# Side-chain replacements in an antibody against an HMA domain-containing protein

The target, an HMA domain-containing protein: MTSHRYEFRIAGHLAPSTREAFEGMTVRDAPPETVVRGTVVDDAHLHGVLALIQDLGLQVVAVQRVED

The starting antibody Fv, numbered sequentially along each chain: VH: EVQLVESGPALVKPTQTLTLTCSFSGFSLSTSAVFISWIRQPPGKALEWLALIGDPGYGDYITYSSSLKTRLTISKDTSKSQVVLTMTNMDPVDTATYYCARFVFRVKTLANYFDLWGRGTLVTVSS VL: QPVLTQPPSASGTPGQRVTISCSGSSSNIGRNAVSWYQQVPGTAPKLLIYGNNKRPSGVPDRFSGSKSATSASLAISGLQSEDEADYYCAASDGSKPLNVVFGGGTKLTVL

Computed backbone of the complex, before any changes:
Amino acid sequence: MTSHRYEFRIAGHLAPSTREAFEGMTVRDAPPETVVRGTVVDDAHLHGVLALIQDLGLQVVAVQRVED
Amino acid sequence: EVQLVESGPALVKPTQTLTLTCSFSGFSLSTSAVFISWIRQPPGKALEWLALIGDPGYGDYITYSSSLKTRLTISKDTSKSQVVLTMTNMDPVDTATYYCARFVFRVKTLANYFDLWGRGTLVTVSS
Amino acid sequence: QPVLTQPPSASGTPGQRVTISCSGSSSNIGRNAVSWYQQVPGTAPKLLIYGNNKRPSGVPDRFSGSKSATSASLAISGLQSEDEADYYCAASDGSKPLNVVFGGGTKLTVL
Repeated sequence: MTSHRYEFRIAGHLAPSTREAFEGMTVRDAPPETVVRGTVVDDAHLHGVLALIQDLGLQVVAVQRVED
Repeated sequence: EVQLVESGPALVKPTQTLTLTCSFSGFSLSTSAVFISWIRQPPGKALEWLALIGDPGYGDYITYSSSLKTRLTISKDTSKSQVVLTMTNMDPVDTATYYCARFVFRVKTLANYFDLWGRGTLVTVSS
Repeated sequence: QPVLTQPPSASGTPGQRVTISCSGSSSNIGRNAVSWYQQVPGTAPKLLIYGNNKRPSGVPDRFSGSKSATSASLAISGLQSEDEADYYCAASDGSKPLNVVFGGGTKLTVL
């Protein structure tokens, strides 16, 4: 298993409670999006992160693997 | 100072609607990555998750146990720091201790768990 | 249809190591972290383990958790009489990460 850094671009501005859920990840505003960056340890982890973001009603605009 | 307190009737007759209130203090649903959840436990039996509610900033987030969703309604009153659970058509098998609990979730680790529980309130369903 | 399966009982003598299993599926334990709760008779449940293997403040290090594939395990080393309680595992339902299922519970008896 190989971990990688990922960037998630989410439409809109994240509410404070939702931003706290991303503790341990980098969260920054880039209107009209919010950009979240963090380490994903494997494919199952990536899938779980996307599922949770979608379950919260957030719209994922882009997902990209990035360098540190 | 962080507290959850359940309140409601100790006795309900079959077919009546149960209304339970969870009063919470020391945190906010709108500024913390937490939800309020209801879990029940019939005497001598296992824990059963019922529902949860939170405020992720896109309106209320609500979800229910699939087996009980047609009987459950959960709502919140943020001005009173209260969450209310309503369960219709009560039956003697619904006799249980009902717990209010705080549910924490974190994206990085995909961790989610109940970090704080109320003492519970026993609801007996009997004629 | 139990979603998370635990043995209904377990036992040990003081000082022994006891393990309690929790079997699930790829859609719950396989994707999501497991938490464990201790319930002393007559009291509310208390968080014991979260994130598969992390202990909240105040929980002794003789309690440990692990996860492999679709199963989780709670281990109690140095068993003490006050560990006699019911133990529950929990995880998110696979397709709805914020829907939770509990295991059936394990009654631990300290002989």

All structures and binding effects described here, however plausible, were computed rather than measured.

## Heavy-chain Pro56Ser and Phe105Tyr

The first variant combined heavy-chain Pro56Ser in CDR-H2 with Phe105Tyr in CDR-H3. The proline's backbone had hydrogen-bonded to target Thr18, and the phenylalanine had rested against target Ala21 and Leu56.

This variant scored far below the starting design and was dropped. It could not be placed reliably on the target. A looser loop or a hydroxyl on a nonpolar patch might have been responsible, but the effects could not be separated.

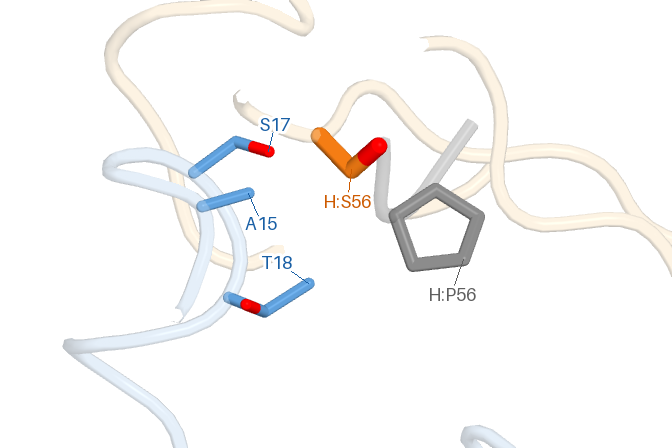
Heavy-chain Pro56Ser, with the old side chain in gray, the new one in orange, and target Ala15, Ser17 and Thr18 in blue. Dashes in these pictures mark polar contacts in a single prediction; the discussion ignores those that don't recur across predictions.

## Heavy-chain Tyr58Asn

Heavy-chain Tyr58Asn replaced a CDR-H2 tyrosine that had hydrogen-bonded to the backbone of target His13 and leaned on target Leu58.

The replacement was predicted to improve binding and was kept. Asparagine made no lasting contact with the target, so the contacts did not explain the gain. Perhaps accommodating the bulky ring had cost more than its interactions returned.

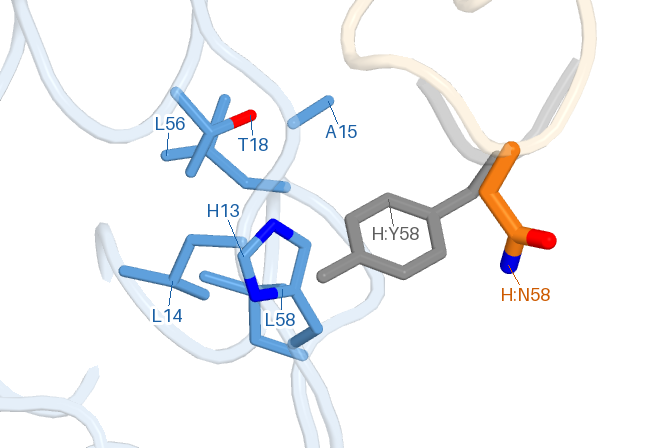
Heavy-chain Tyr58Asn, shown with target His13, Leu14, Ala15 and Leu58.

## Heavy-chain Pro56Leu

Heavy-chain Pro56Leu exchanged the proline whose backbone had bonded to target Thr18 for a longer, nonpolar residue.

The variant outperformed the best design so far in silico and took its place. Leucine preserved the backbone bond and also reached target Leu56, probably burying more hydrophobic surface.

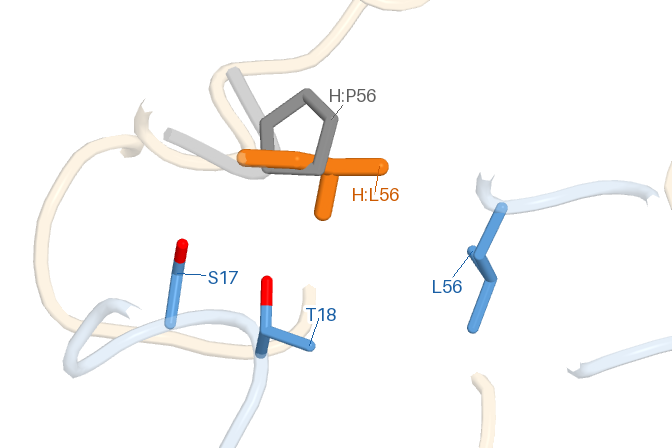
Heavy-chain Pro56Leu beside target Ser17, Thr18 and Leu56.

## Heavy-chain Gly57Asp

Next along CDR-H2, heavy-chain Gly57Asp put a charged side chain where glycine had only grazed target Ala15.

The modelled interface deteriorated, and glycine stayed. Aspartate lay against target Leu14 and Ala15 and hydrogen-bonded to target Thr18 and the Ala15 backbone, but heavy-chain Leu56 lost its own bond to Thr18. The new interactions may not have repaid that loss and the cost of stripping water from a carboxylate.

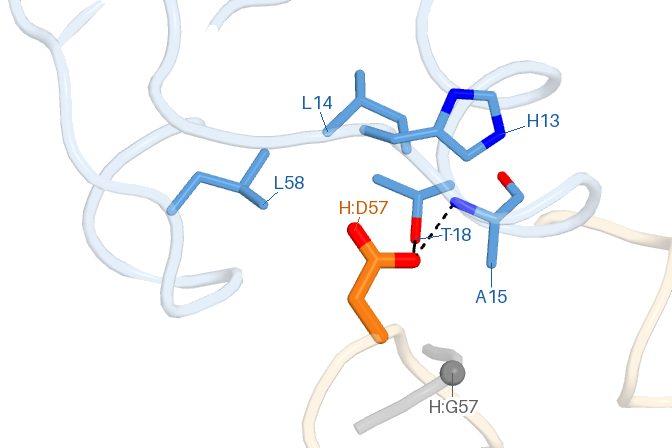
Heavy-chain Gly57Asp with target Leu14, Ala15 and Thr18.

## Heavy-chain Ala33Thr and light-chain Leu98Ile

Heavy-chain Ala33Thr in CDR-H1 came with light-chain Leu98Ile in CDR-L3. The alanine had sat against target Glu20 and Ala21, its backbone bonded to Glu20. The leucine had touched target Leu52, its backbone bonded to target Asp55.

The pair was expected to hurt binding greatly and was discarded. No dependable model of the complex emerged. Both new side chains branch close to the backbone and might have fitted poorly, but neither could be blamed individually.

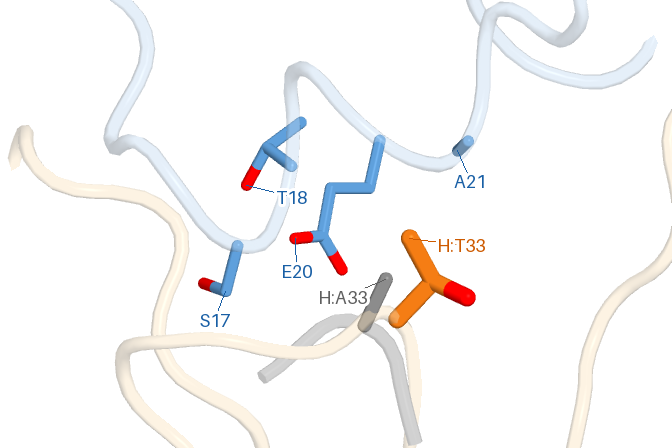
Heavy-chain Ala33Thr near target Ser17, Thr18, Glu20 and Ala21.

## Heavy-chain Leu110Val

Heavy-chain Leu110Val shortened a CDR-H3 side chain that had lain along a target helix, touching His45, Gly48, Val49 and Leu52.

This variant badly underperformed the best design so far in silico and was set aside. Its position on the target was uncertain. Valine is hydrophobic too, but its shorter reach may have left part of the helix uncovered.

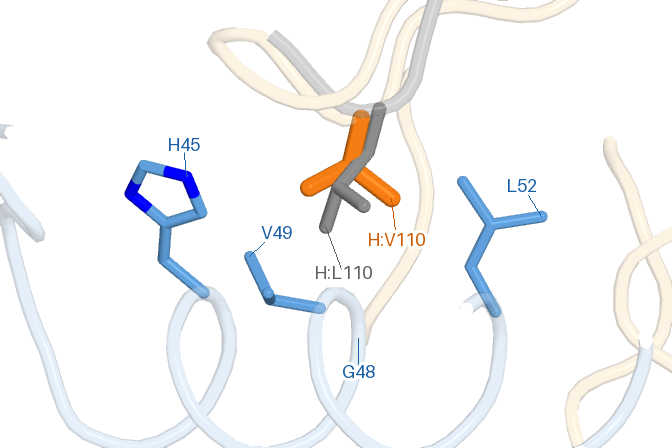
Heavy-chain Leu110Val with target His45, Gly48, Val49 and Leu52.

## Heavy-chain Asp55Gly

Heavy-chain Asp55Gly removed the side chain of a CDR-H2 residue that had hydrogen-bonded to target Ser17 through its backbone.

The replacement was predicted to impair binding severely, so aspartate remained. The backbone bond survived, although heavy-chain Lys108 lost contact with target Met25. The local contacts offered no explanation; possibly aspartate supported a loop shape that flexible glycine could not hold.

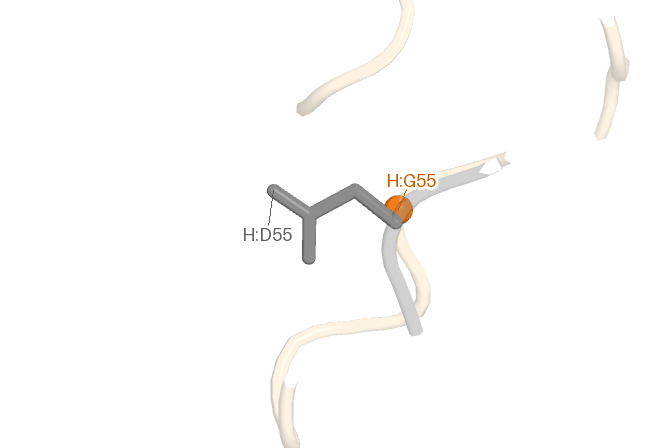
Heavy-chain Asp55Gly, with no target residue near enough to be drawn.

## Heavy-chain Ser30Tyr and light-chain Leu98Phe

Heavy-chain Ser30Tyr and light-chain Leu98Phe each introduced an aromatic ring. The serine, in CDR-H1, had shared a backbone-to-backbone hydrogen bond with target Ser17, while the leucine had touched target Leu52 and bonded through its backbone to target Asp55.

The variant scored far below the best design so far and was abandoned. No trustworthy binding arrangement was found. Either ring, or both, might have crowded the interface.

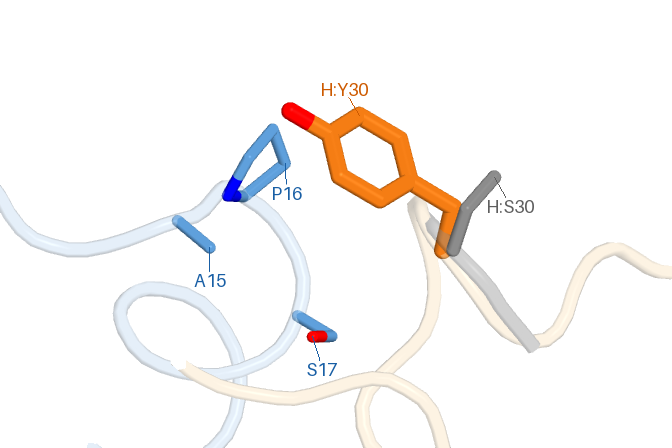
Heavy-chain Ser30Tyr beside target Ala15, Pro16 and Ser17.

## Heavy-chain Ala33Gly

Heavy-chain Ala33Gly took the methyl group from the alanine that had nestled against target Glu20 and Ala21 and made a backbone bond to Glu20.

The modelled interface deteriorated sharply, and alanine was retained. Glycine merely brushed target Ser17 and Glu20, and the hydrogen bond disappeared. A new contact between heavy-chain Phe105 and target Leu52 did not compensate. The methyl probably both filled a small space and steadied the backbone.

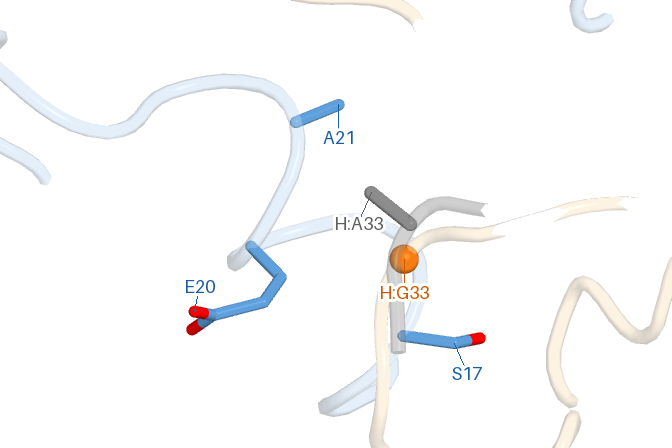
Heavy-chain Ala33Gly with target Ser17, Glu20 and Ala21.

## Heavy-chain Ser32Pro and Lys108Ser

This variant joined heavy-chain Ser32Pro in CDR-H1 to Lys108Ser in CDR-H3. Ser32 had only skimmed target Ser17 and Glu20. Lys108 had covered target Gly24 and Met25, with a backbone bond to target His45.

Together the replacements were expected to hurt, and neither was kept. Proline pressed against target Glu20, while the new serine retained the Met25 and His45 interactions and bonded to the backbone of target Glu23. However, heavy-chain Ala33 lost its bond to Glu20, and heavy-chain Val107 parted from Met25. These disturbances to neighbors may have outweighed the gains.

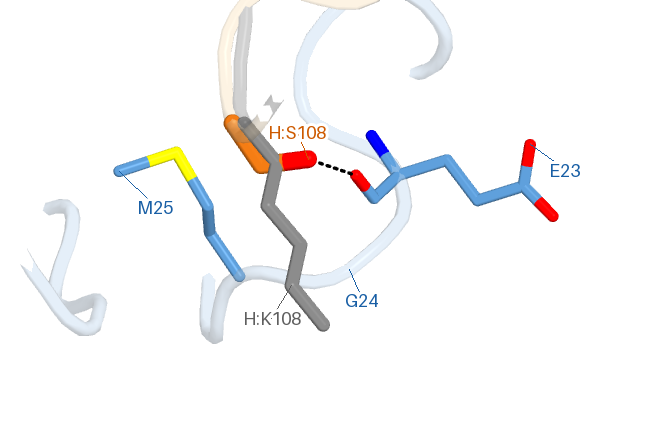
Heavy-chain Lys108Ser near target Glu23, Gly24 and Met25.

## Heavy-chain Phe35Asp and Asn112Gly

Heavy-chain Phe35Asp in CDR-H1 accompanied Asn112Gly in CDR-H3. The phenylalanine had made only glancing contact with target Leu56, and the asparagine had had no consistent target partner.

In silico, the variant underperformed by a wide margin and went no further. Its placement on the target remained unresolved. A charge near a hydrophobic patch or a floppier CDR-H3 could have contributed.

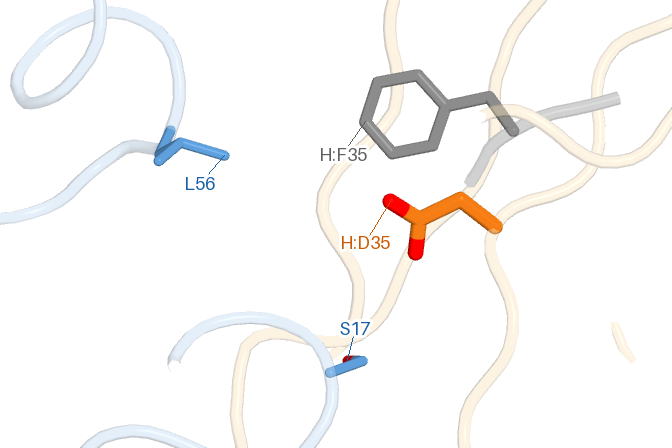
Heavy-chain Phe35Asp with target Ser17 and Leu56.

## Heavy-chain Ser32His and light-chain Asn99Arg

Heavy-chain Ser32His was paired with light-chain Asn99Arg in CDR-L3. The serine had scarcely reached target Ser17 and Glu20, and the asparagine had made no persistent target contact.

The variant scored above the best design so far, and both replacements were carried forward. Histidine settled against target Glu20, whereas arginine found no stable partner on the target. Light-chain Pro97 lost its contacts with target Ala51, Leu52 and Asp55. The histidine contact was a plausible source of the gain, but an indirect effect of arginine could not be excluded.

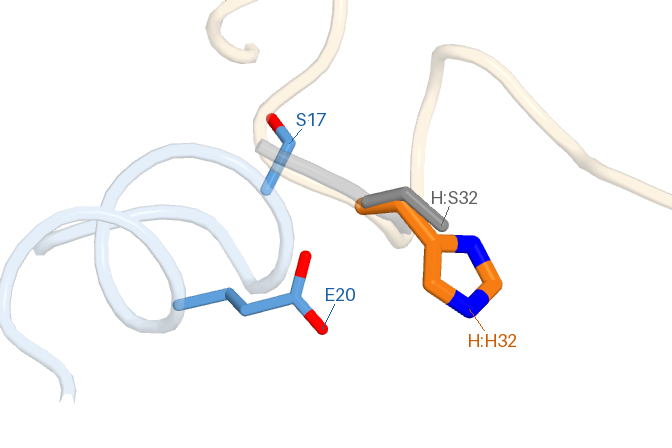
Heavy-chain Ser32His beside target Ser17 and Glu20.

## Heavy-chain Leu110Val and Asn112Leu

Heavy-chain Leu110Val returned, this time with Asn112Leu. Leu110 had spanned target His45, Gly48, Val49 and Leu52, while Asn112 had not steadily engaged the target.

The modelled interface improved, making this the best design so far. Valine covered only target Gly48 and Val49, and the new leucine took over Leu52. Heavy-chain Phe35 now rested on target Leu56, heavy-chain Val107 reached target Ile53, and light-chain Arg31 formed a salt bridge with target Asp55, against which heavy-chain Tyr61 no longer packed.

Valine alone had fared very poorly, so the new leucine probably compensated for its short reach, although the intervening replacements might also have mattered.

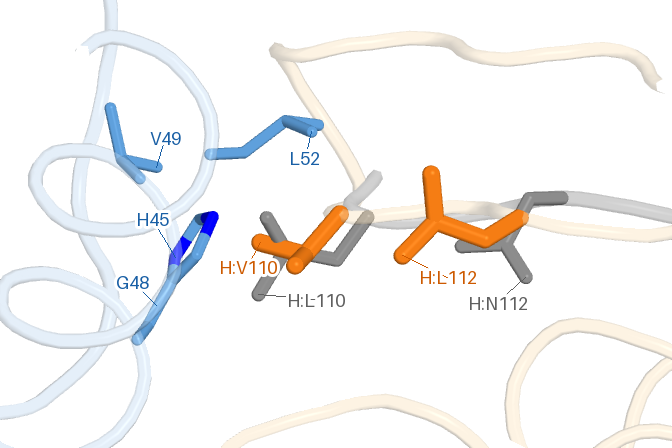
Heavy-chain Leu110Val and Asn112Leu with target His45, Gly48, Val49 and Leu52.

## Heavy-chain Phe105Trp and light-chain Ser95Asn

Heavy-chain Phe105Trp enlarged the ring lying on target Ala21 and Leu56, and light-chain Ser95Asn changed a CDR-L3 residue that had lightly touched target Asp55.

The combination was predicted to impair binding and was not adopted. Tryptophan kept the same partners, while asparagine had no regular target contact. Heavy-chain Arg106 gained contact with target Ala21, and light-chain Leu98 with target Leu56. Meanwhile, heavy-chain Phe35, Leu56 and Val107 lost their respective interactions with target Leu56, Thr18 and Leu52. The larger ring may have displaced its neighbors, though it was not tested alone.

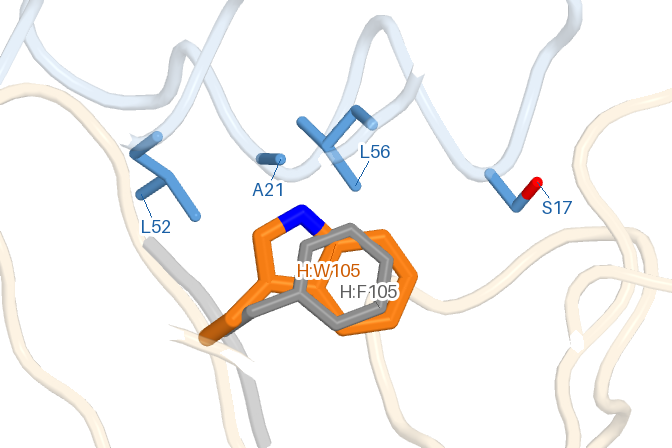
Heavy-chain Phe105Trp among target Ser17, Ala21, Leu52 and Leu56.

## Heavy-chain Lys108Phe and Thr109Val

Heavy-chain Lys108Phe and Thr109Val made CDR-H3 more hydrophobic. The lysine had lain across target Gly24 and Met25 and bonded through its backbone to target His45, which the threonine had just grazed.

This variant scored far below the best design so far and was rejected. Phenylalanine preserved the lysine's interactions and also leaned on His45, but valine made no sustained target contact, and heavy-chain Val107 lost target Met25. These changes hardly explained so large a drop; losing a positive charge near target Glu23 may have contributed.

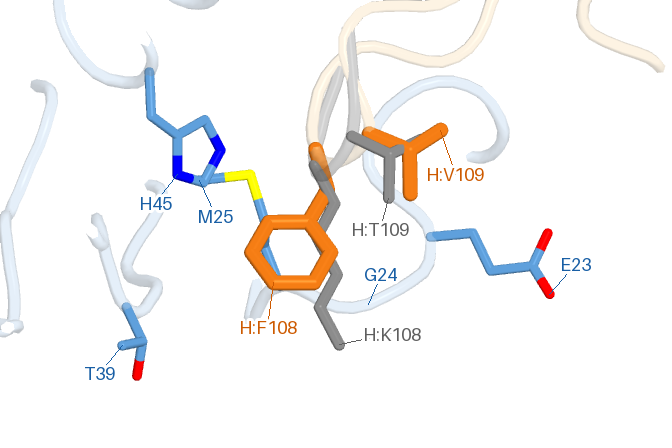
Heavy-chain Lys108Phe and Thr109Val with target Glu23, Gly24, Met25 and His45.

## The final design and what the target wants

The overall best design carried heavy-chain Ser32His, Pro56Leu, Tyr58Asn, Leu110Val and Asn112Leu, plus light-chain Asn99Arg. It far outperformed the starting design in silico.

Its sequence: VH: EVQLVESGPALVKPTQTLTLTCSFSGFSLSTHAVFISWIRQPPGKALEWLALIGDLGNGDYITYSSSLKTRLTISKDTSKSQVVLTMTNMDPVDTATYYCARFVFRVKTVALYFDLWGRGTLVTVSS VL: QPVLTQPPSASGTPGQRVTISCSGSSSNIGRNAVSWYQQVPGTAPKLLIYGNNKRPSGVPDRFSGSKSATSASLAISGLQSEDEADYYCAASDGSKPLRVVFGGGTKLTVL

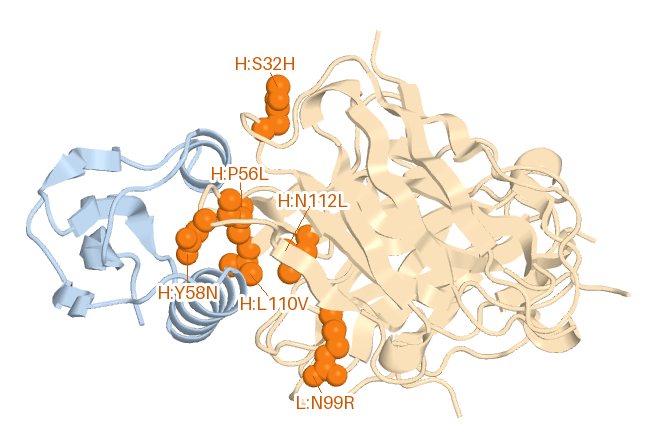
The final complex, with the target in pale blue, the binder in pale orange, and side chains that differ from the start as orange spheres.

The predictions favored nonpolar coverage of the target's helices. Heavy-chain Val107 sat centrally, against target Ala21, Phe22, Met25, Val49, Leu52 and Ile53. Heavy-chain Val110 and Leu112 together covered target Gly48, Val49 and Leu52, while heavy-chain Phe35, Leu56, Tyr61 and Phe105 gathered around target Leu56.

Around this core, the favored design met acidic residues with positive charges: heavy-chain Arg106 paired with target Glu20 and Glu23, and light-chain Arg31 with target Asp55. Backbone hydrogen bonds came from heavy-chain Ser30, Ala33, Asp55, Leu56, Val107 and Lys108. In the heavy chain, the predictions preferred a small alanine at 33, a hydrophobic leucine at 56, and asparagine over tyrosine at 58.

They argued against glycine at heavy-chain 33 or 55, aspartate at 57, and shortening 110 without otherwise covering target Leu52. Replacing heavy-chain Ser30, Phe35, Phe105 or Lys108, or light-chain Leu98, also looked unfavorable, although that evidence came only from paired replacements.